# Shaping a minibinder for a glutamine amidotransferase domain

This site asks a binder to satisfy the backbone hydrogen bonds of a strand while covering the hydrophobic helix faces on either side, which are dotted with acidic residues. The target is a glutamine amidotransferase domain-containing protein from Terriglobia, and the binder is a 65-residue minibinder. Every structure and binding outcome here is computed, and nothing is measured.

Target sequence: MGGPMSANDDADYIRRELRLISEFVEAGKPVLGICLGSQLIAKAAGARVYRNAVKEIGWAHLHWTEAGRRDPLFTGLHQPENVFHWHGETFDLPAGADWLAYSDSCRHQAFRLGNVYGLQFHLEVTPAMIKDWLGQEVNRPDVSDLAAPVDPDLDALRLCEIAETVFGRWTKLLESASRSGTPAA

Starting design: MTFEEFLKEFIELHEKNPASLVLMADGDKVYLIKFKGGEYIRIYEVPRDKVLDALLEIFKYYFER

The two are predicted to dock like this:
């Protein structure tokens, strides 16, 4: 069954991805992961991945920590932002990581460890994707349990602006690192 | 695989299964890792100077509709 994936699954493709990520993290090479990707990064960096107290599904406020407000990827964004969430697991921060963001339902929404970023919230989604996910049969148990319907369009235009800003900034950090031969920070 | 074929496959996978996205940079390349159907990983190698274009194609699709 093509059900939900977990960073803790006993599967060859998960172990392969963890090894690849671990090599980059140990080498100090730039990495950015979103949702399950952030959980894989956290695990590859030695942190636990485990069930969150609740499944967080839908639009909810993302609050930046002081470190998050100063971070090169997120500085100048609104406090809070309303972003899209769909996850049942969370992670401890990797040792030495900066804690960048949280939501009311999930303390660890974003972290930075050197050149490595993990973002639990979704940045990379559109209303069409959200609508499709809400309609998938595998997701019906979670969607039927929601207290209120999810509006795929609620803050989609703002989320798109955030995504363009963050991805643009991330790729700029890569350009700076390439020119100097050292990671940007 | 051509850059155009990569973009089409990546956008289709991401639209249907956005469960993960991992970007890893090494030298003049960026590796985009995407799960396919929840059972496989697909690893794309993208030139560093094209990675932003690839990421923004998702949003161009949204804005152009």
């Amino acid at each position: 069954m093509g059900g939900p994936m977990s960073a803790n699954d006993d599967a060859d493709y998960i172990r392969r991805e963890l090894r690849l990520i671990s090599e980059f993290v140990e080498a100090g090479k730039p990495v950015l992961g979103i949702c399950l990707g952030s959980q894989l990064i956290a695990k590859a960096a030695g942190a636990r991945v485990y069930r969150n107290a609740v499944k967080e599904i839908g639009w909810a406020h993302l609050h930046w920590t002081e470190a998050g407000r100063r971070d090169p990827l997120f500085t100048g964004l609104h406090q809070p932002e309303n972003v899209f969430h769909w996850h049942g697991e969370t992670f401890d921060l990797p040792a030495g990581a900066d804690w960048l963001a949280y939501s009311d339902s999930c303390r660890h929404q974003a972290f930075r460890l050197g050149n490595v970023y993990g973002l639990q919230f979704h940045l990379e989604v559109t209303p069409a994707m959200i609508k499709d996910w809400l309609g998938q049969e595998v997701n019906r148990p979670d969607v039927s349990d929601l207290a209120a319907p999810v509006d795929p369009d609620l803050d989609a235009l703002r989320l798109c602006e955030i995504a363009e800003t963050v991805f643009g900034r991330w790729t700029k950090l890569l350009e700076s690192a390439s020119r100097s031969g050292t990671p940007a920070a | 695989m051509t850059f155009e074929e990569f973009l089409k496959e990546f956008i289709e996978l991401h639209e249907k299964n956005p469960a993960s996205l991992v970007l890893m940079a090494d030298g003049d390349k960026v590796y985009l890792i995407k799960f396919k159907g929840g059972e496989y990983i697909r690893i794309y190698e993208v030139p560093r100077d094209k990675v932003l274009d690839a990421l923004l194609e998702i949003f161009k699709y949204y804005f152009e509709r």

In the starting model, L21, L23 and A25 of the binder's first strand make backbone hydrogen bonds with target I34, L32 and P30. The binder's sheet meets the target helix bearing Y13, E17 and F24, while its second helix lies along target C160 to T171. Each variant makes one swap in the running best, which is initially the starting design.

## F35Y

F35Y is predicted to be favorable for binding the target. In the binder's second strand, F35 rests against target M5, Y13, I14 and L36. Tyrosine keeps only M5 and Y13, while binder E39 gains contact with target Y13 and binder I58 with target M129. The added hydroxyl makes no evident hydrogen bond to the target, so the contacts do not clearly explain the gain. The swap is carried forward.

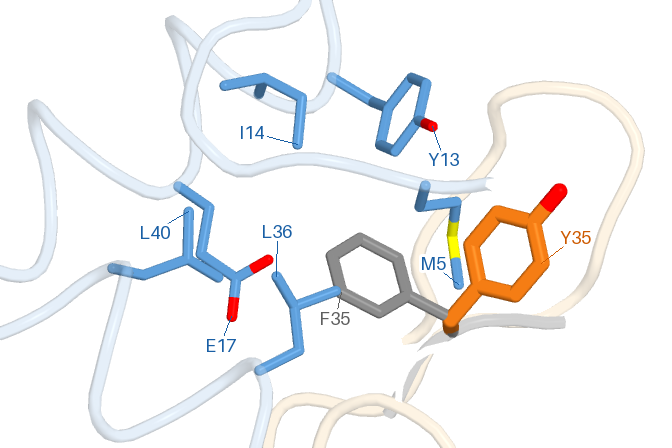
F35Y, with the old side chain in gray, the new one in orange, and target residues including M5, Y13, I14 and L36 in blue. Each close-up shows one of several predicted models, with close polar atoms joined by dashes; the description keeps to bonds found in a majority of the models.

## L21V

Versus the running best, L21V is predicted to bind worse. This first-strand position keeps its backbone hydrogen bond with target I34, but the shorter valine no longer reaches target E124. Binder H14 also loses its hydrogen bond to that glutamate's backbone, suggesting that leucine's length helps organize this corner. Leucine stays.

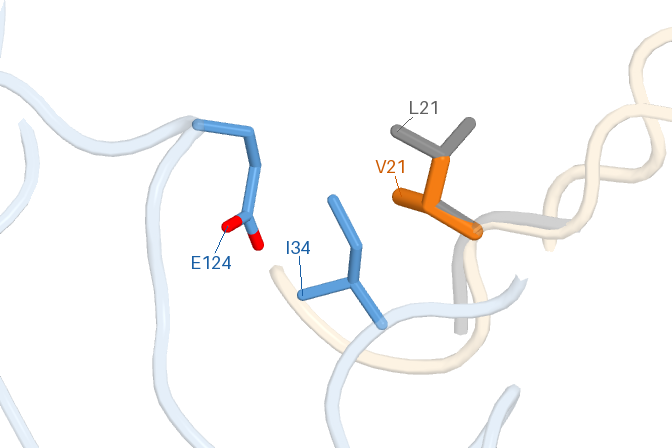
L21V beside target I34 and E124.

## L23Q

L23Q is a probable impairment, and the predicted loss is large. Binder L23 pairs its backbone with target L32 and nestles against target L32 and W170. With glutamine, the binder cannot be placed reliably, so there are no new contacts to compare. A polar amide likely suits these hydrophobic neighbors poorly, and the swap is dropped.

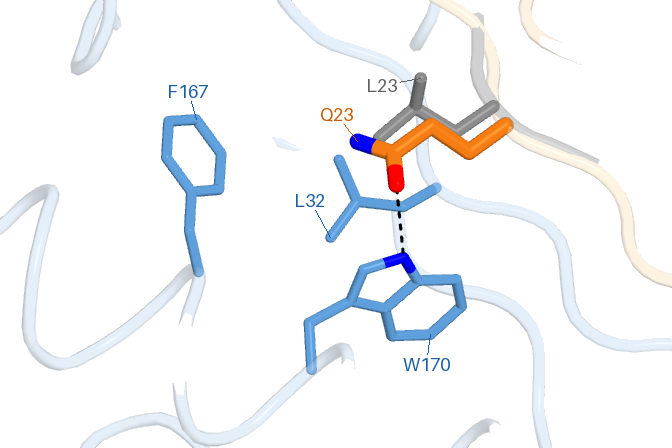
L23Q with target L32, F167 and W170.

## P18Q

P18Q is computed to be strongly unfavorable. In the loop before the binder's first strand, P18 lies against target W133. Glutamine loses that contact and only grazes target G2 and M5. Proline offers a compact nonpolar ring and restrains the backbone, and either property may help seat this loop. Proline stays.

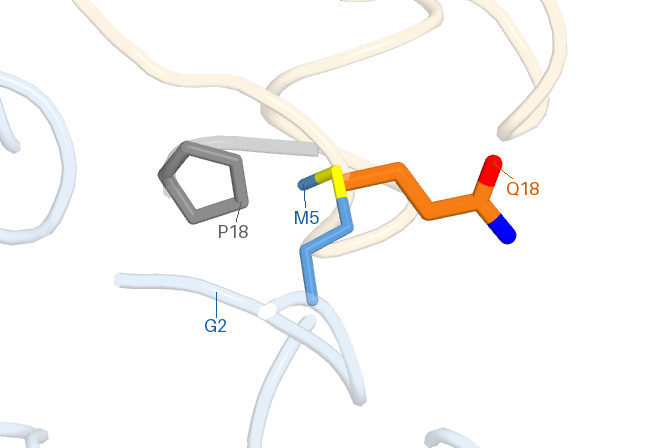
P18Q near target G2 and M5, with the old binder laid onto the new pose.

## V22I

Versus the running best, V22I is expected to bind less well. In the binder's first strand, V22 fits against target I21 and G37. Isoleucine keeps G37 but trades I21 for target E17, and farther away binder I58 and F59 lose target M129 and C160, respectively. The extra carbon may overfill a snug space and nudge the binder aside. Valine is retained.

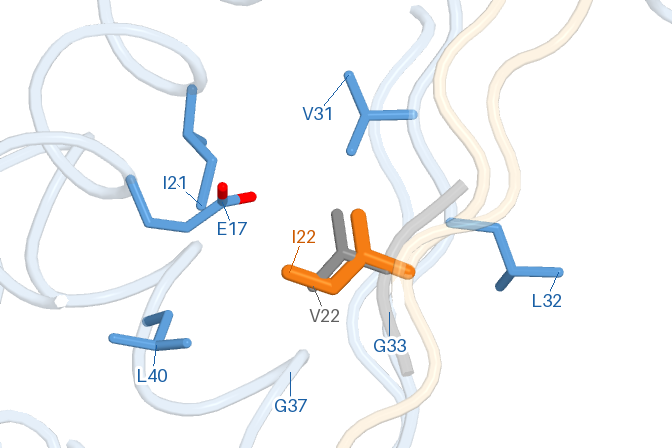
V22I among target residues including E17, I21, G37 and L40.

## L52N

L52N is modelled as a probable impairment, and a large one. Binder L52, in the second helix, covers target F167 and G168, whereas asparagine leaves both and touches target T171. An aromatic ring beside a glycine offers little side-chain hydrogen bonding to an amide, which plausibly explains the preference for leucine. The swap is set aside.

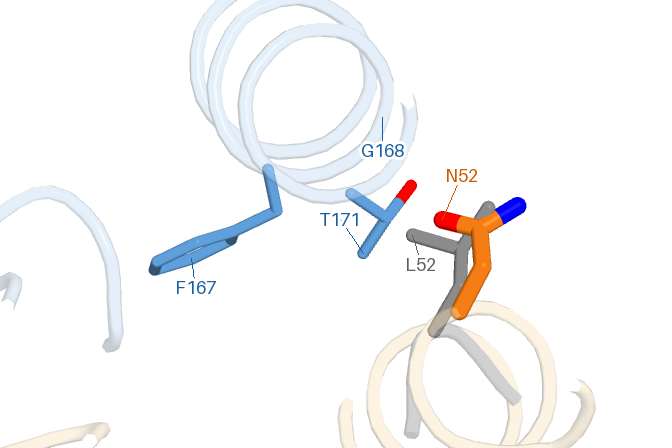
L52N beside target F167, G168 and T171.

## I41F

I41F comes out favorable in the prediction. In the binder's third strand, I41 contacts target Y13 and R16. Phenylalanine keeps Y13, gives up R16, and reaches target I14, E17 and L40. The broader ring probably covers more nonpolar surface, enough to outweigh a lost hydrogen bond between the backbone of binder K16 and target Q136. The running best becomes F35Y+I41F.

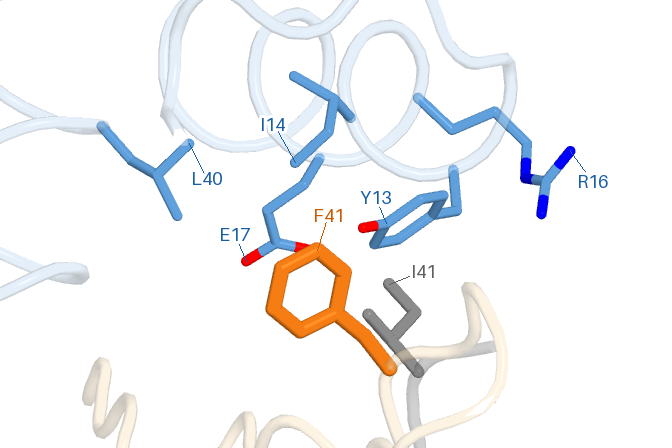
I41F with target Y13, I14, R16, E17 and L40.

## L21V on F35Y+I41F

Versus the new running best, L21V is again predicted to bind worse. As before, valine preserves the backbone pairing with target I34 and loses contact with target E124. The changes elsewhere differ between the two attempts, which points to the shorter reach as the likely shared cause. Leucine remains.

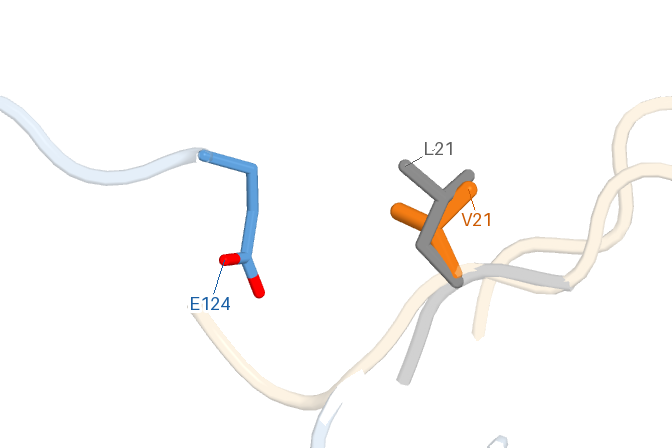
L21V next to target E124.

## L56V

L56V is a probable impairment, with a large drop in predicted binding. In the binder's second helix, L56 leans on target E164, while valine finds no lasting contact. Binder I58 and F59 also lose target E124 and T126, respectively. Leucine may be covering the nonpolar stem of the glutamate, and valine is both shorter and less suited to a helix. The swap is discarded.

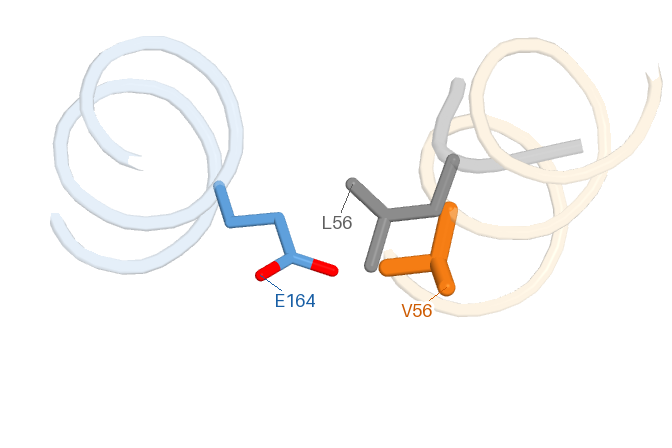
L56V next to target E164.

## Y40E

Y40E is predicted to be favorable against the target. At this position in the binder's third strand, tyrosine and glutamate both merely brush target Y13. Elsewhere, binder L23 loses its packing against target L32, though their backbones stay paired. These contacts do not explain the improvement. The running best becomes F35Y+Y40E+I41F.

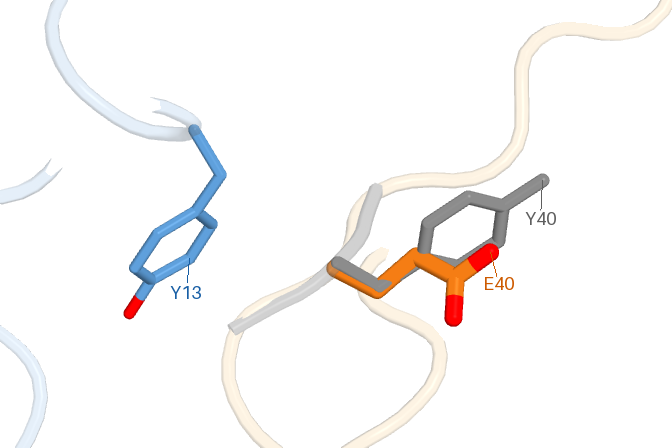
Y40E near target Y13.

## M24I

Versus the running best, M24I is expected to bind about equally well. From the binder's first strand, M24 spans target L20, I21, F24 and V31, while isoleucine keeps only F24 and V31. Hydrophobic contact with that pair may be sufficient here. With no clear gain, methionine stays.

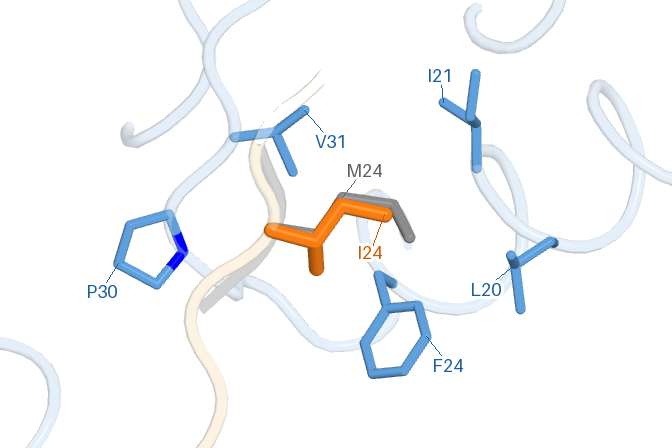
M24I among target L20, I21, F24, P30 and V31.

## P18R

P18R is a probable impairment to modelled binding. The binder's loop proline touches target M1 and W133. Arginine keeps W133, adds target W86, hydrogen bonds to target N139 and forms a salt bridge with target D142. The richer contacts do not account for the decline. Since glutamine also fares worse here, the loss of proline's backbone restraint is a plausible common cause. The swap is not kept.

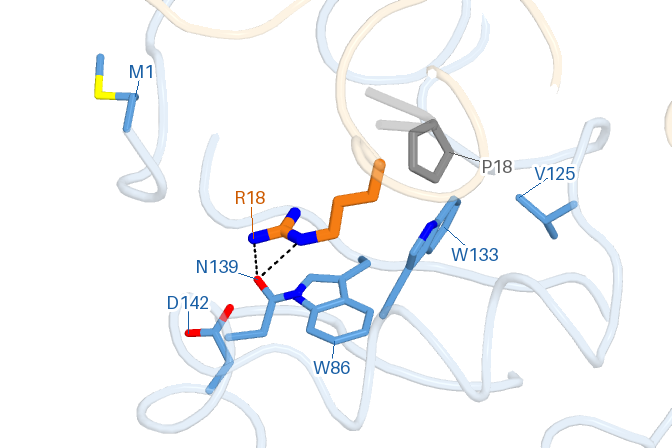
P18R with target residues including M1, W86, W133, N139 and D142.

## L56H

L56H is computed to be highly unfavorable. Where binder L56 sits against target E164, histidine hardly makes contact. As with valine, binder I58 and F59 lose target E124 and T126. Both replacements thus weaken the same contacts, suggesting that leucine's shape helps position the second helix. Leucine is retained.

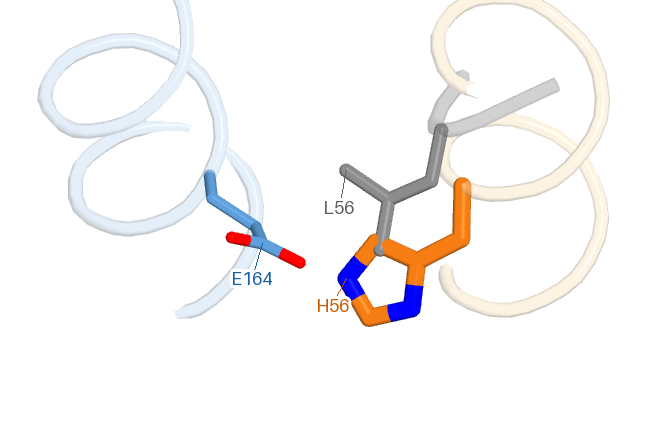
L56H beside target E164.

## R48G

Versus the running best, R48G is predicted to bind far worse. In the loop before the binder's second helix, R48 lies along target L174 and hydrogen bonds to target S178. Glycine has no side chain and keeps no stable contact. The loss of both interactions, perhaps with a looser loop, likely accounts for the drop. Arginine stays.

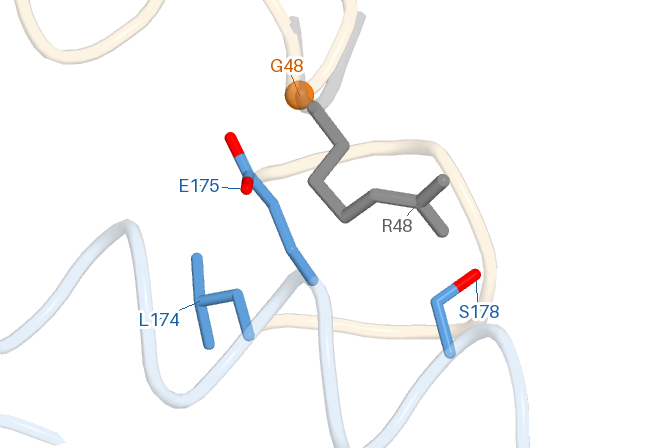
R48G with target L174, E175 and S178.

## E39A

E39A is a probable wash for predicted binding. Binder E39, in the loop before the third strand, touches target Y13, and alanine does too. That contact apparently needs neither the charge nor the length of glutamate. The running best is unchanged.

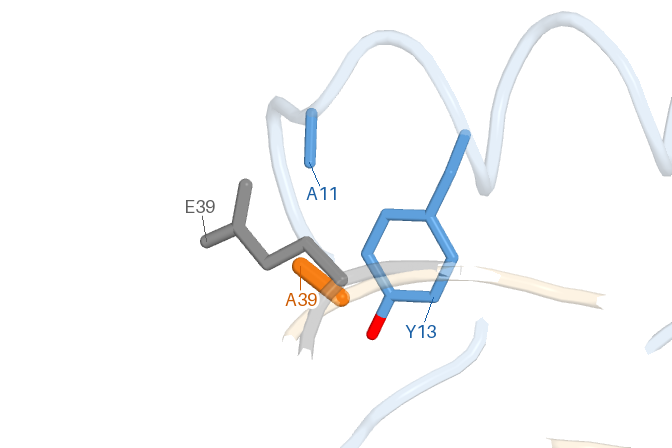
E39A near target A11 and Y13.

## F35Y+Y40E+I41F

The best design overall is F35Y+Y40E+I41F. It is predicted to bind far better than the starting design, and its interface is modelled with confidence.

Final design: MTFEEFLKEFIELHEKNPASLVLMADGDKVYLIKYKGGEEFRIYEVPRDKVLDALLEIFKYYFER

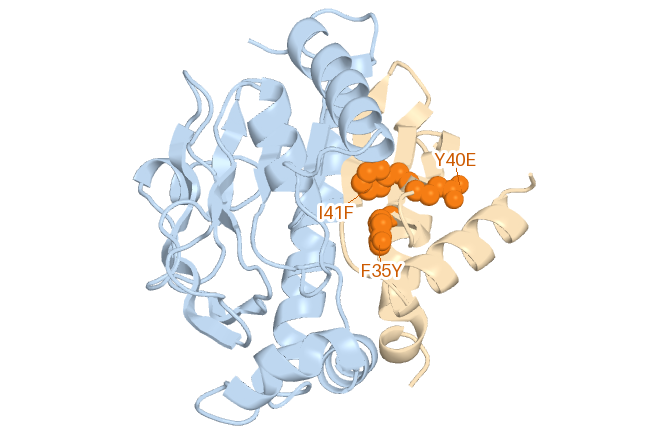
The whole final complex, with the target in pale blue, the binder in pale orange, and the side chains changed by F35Y+Y40E+I41F as orange spheres.

## What this target wants from a binder

The predictions favor a binder strand that pairs with the target backbone from P30 to I34 and carries closely fitted hydrophobic side chains. That means leucine at binder position 21 to reach target E124, valine at 22 against target I21 and G37, and leucine at 23 against target W170. Binder position 24 accepts methionine or isoleucine.

Around target Y13, they favor tyrosine at binder position 35 and phenylalanine at 41. Glutamate is preferred to tyrosine at binder position 40 for unclear reasons, while 39 tolerates glutamate or alanine. Across the site, they favor binder L52 against target F167 and G168, binder L56 against target E164, and binder R48 reaching target L174 and S178. Near target W133, binder position 18 does best as proline.

The swaps to avoid, by these predictions, put amides at binder positions 23 or 52, shorten 21, enlarge 22, replace leucine 56 with valine or histidine, strip the side chain from 48, or exchange proline 18 for a long, flexible residue. Extra contacts alone, even a salt bridge, do not ensure better predicted binding.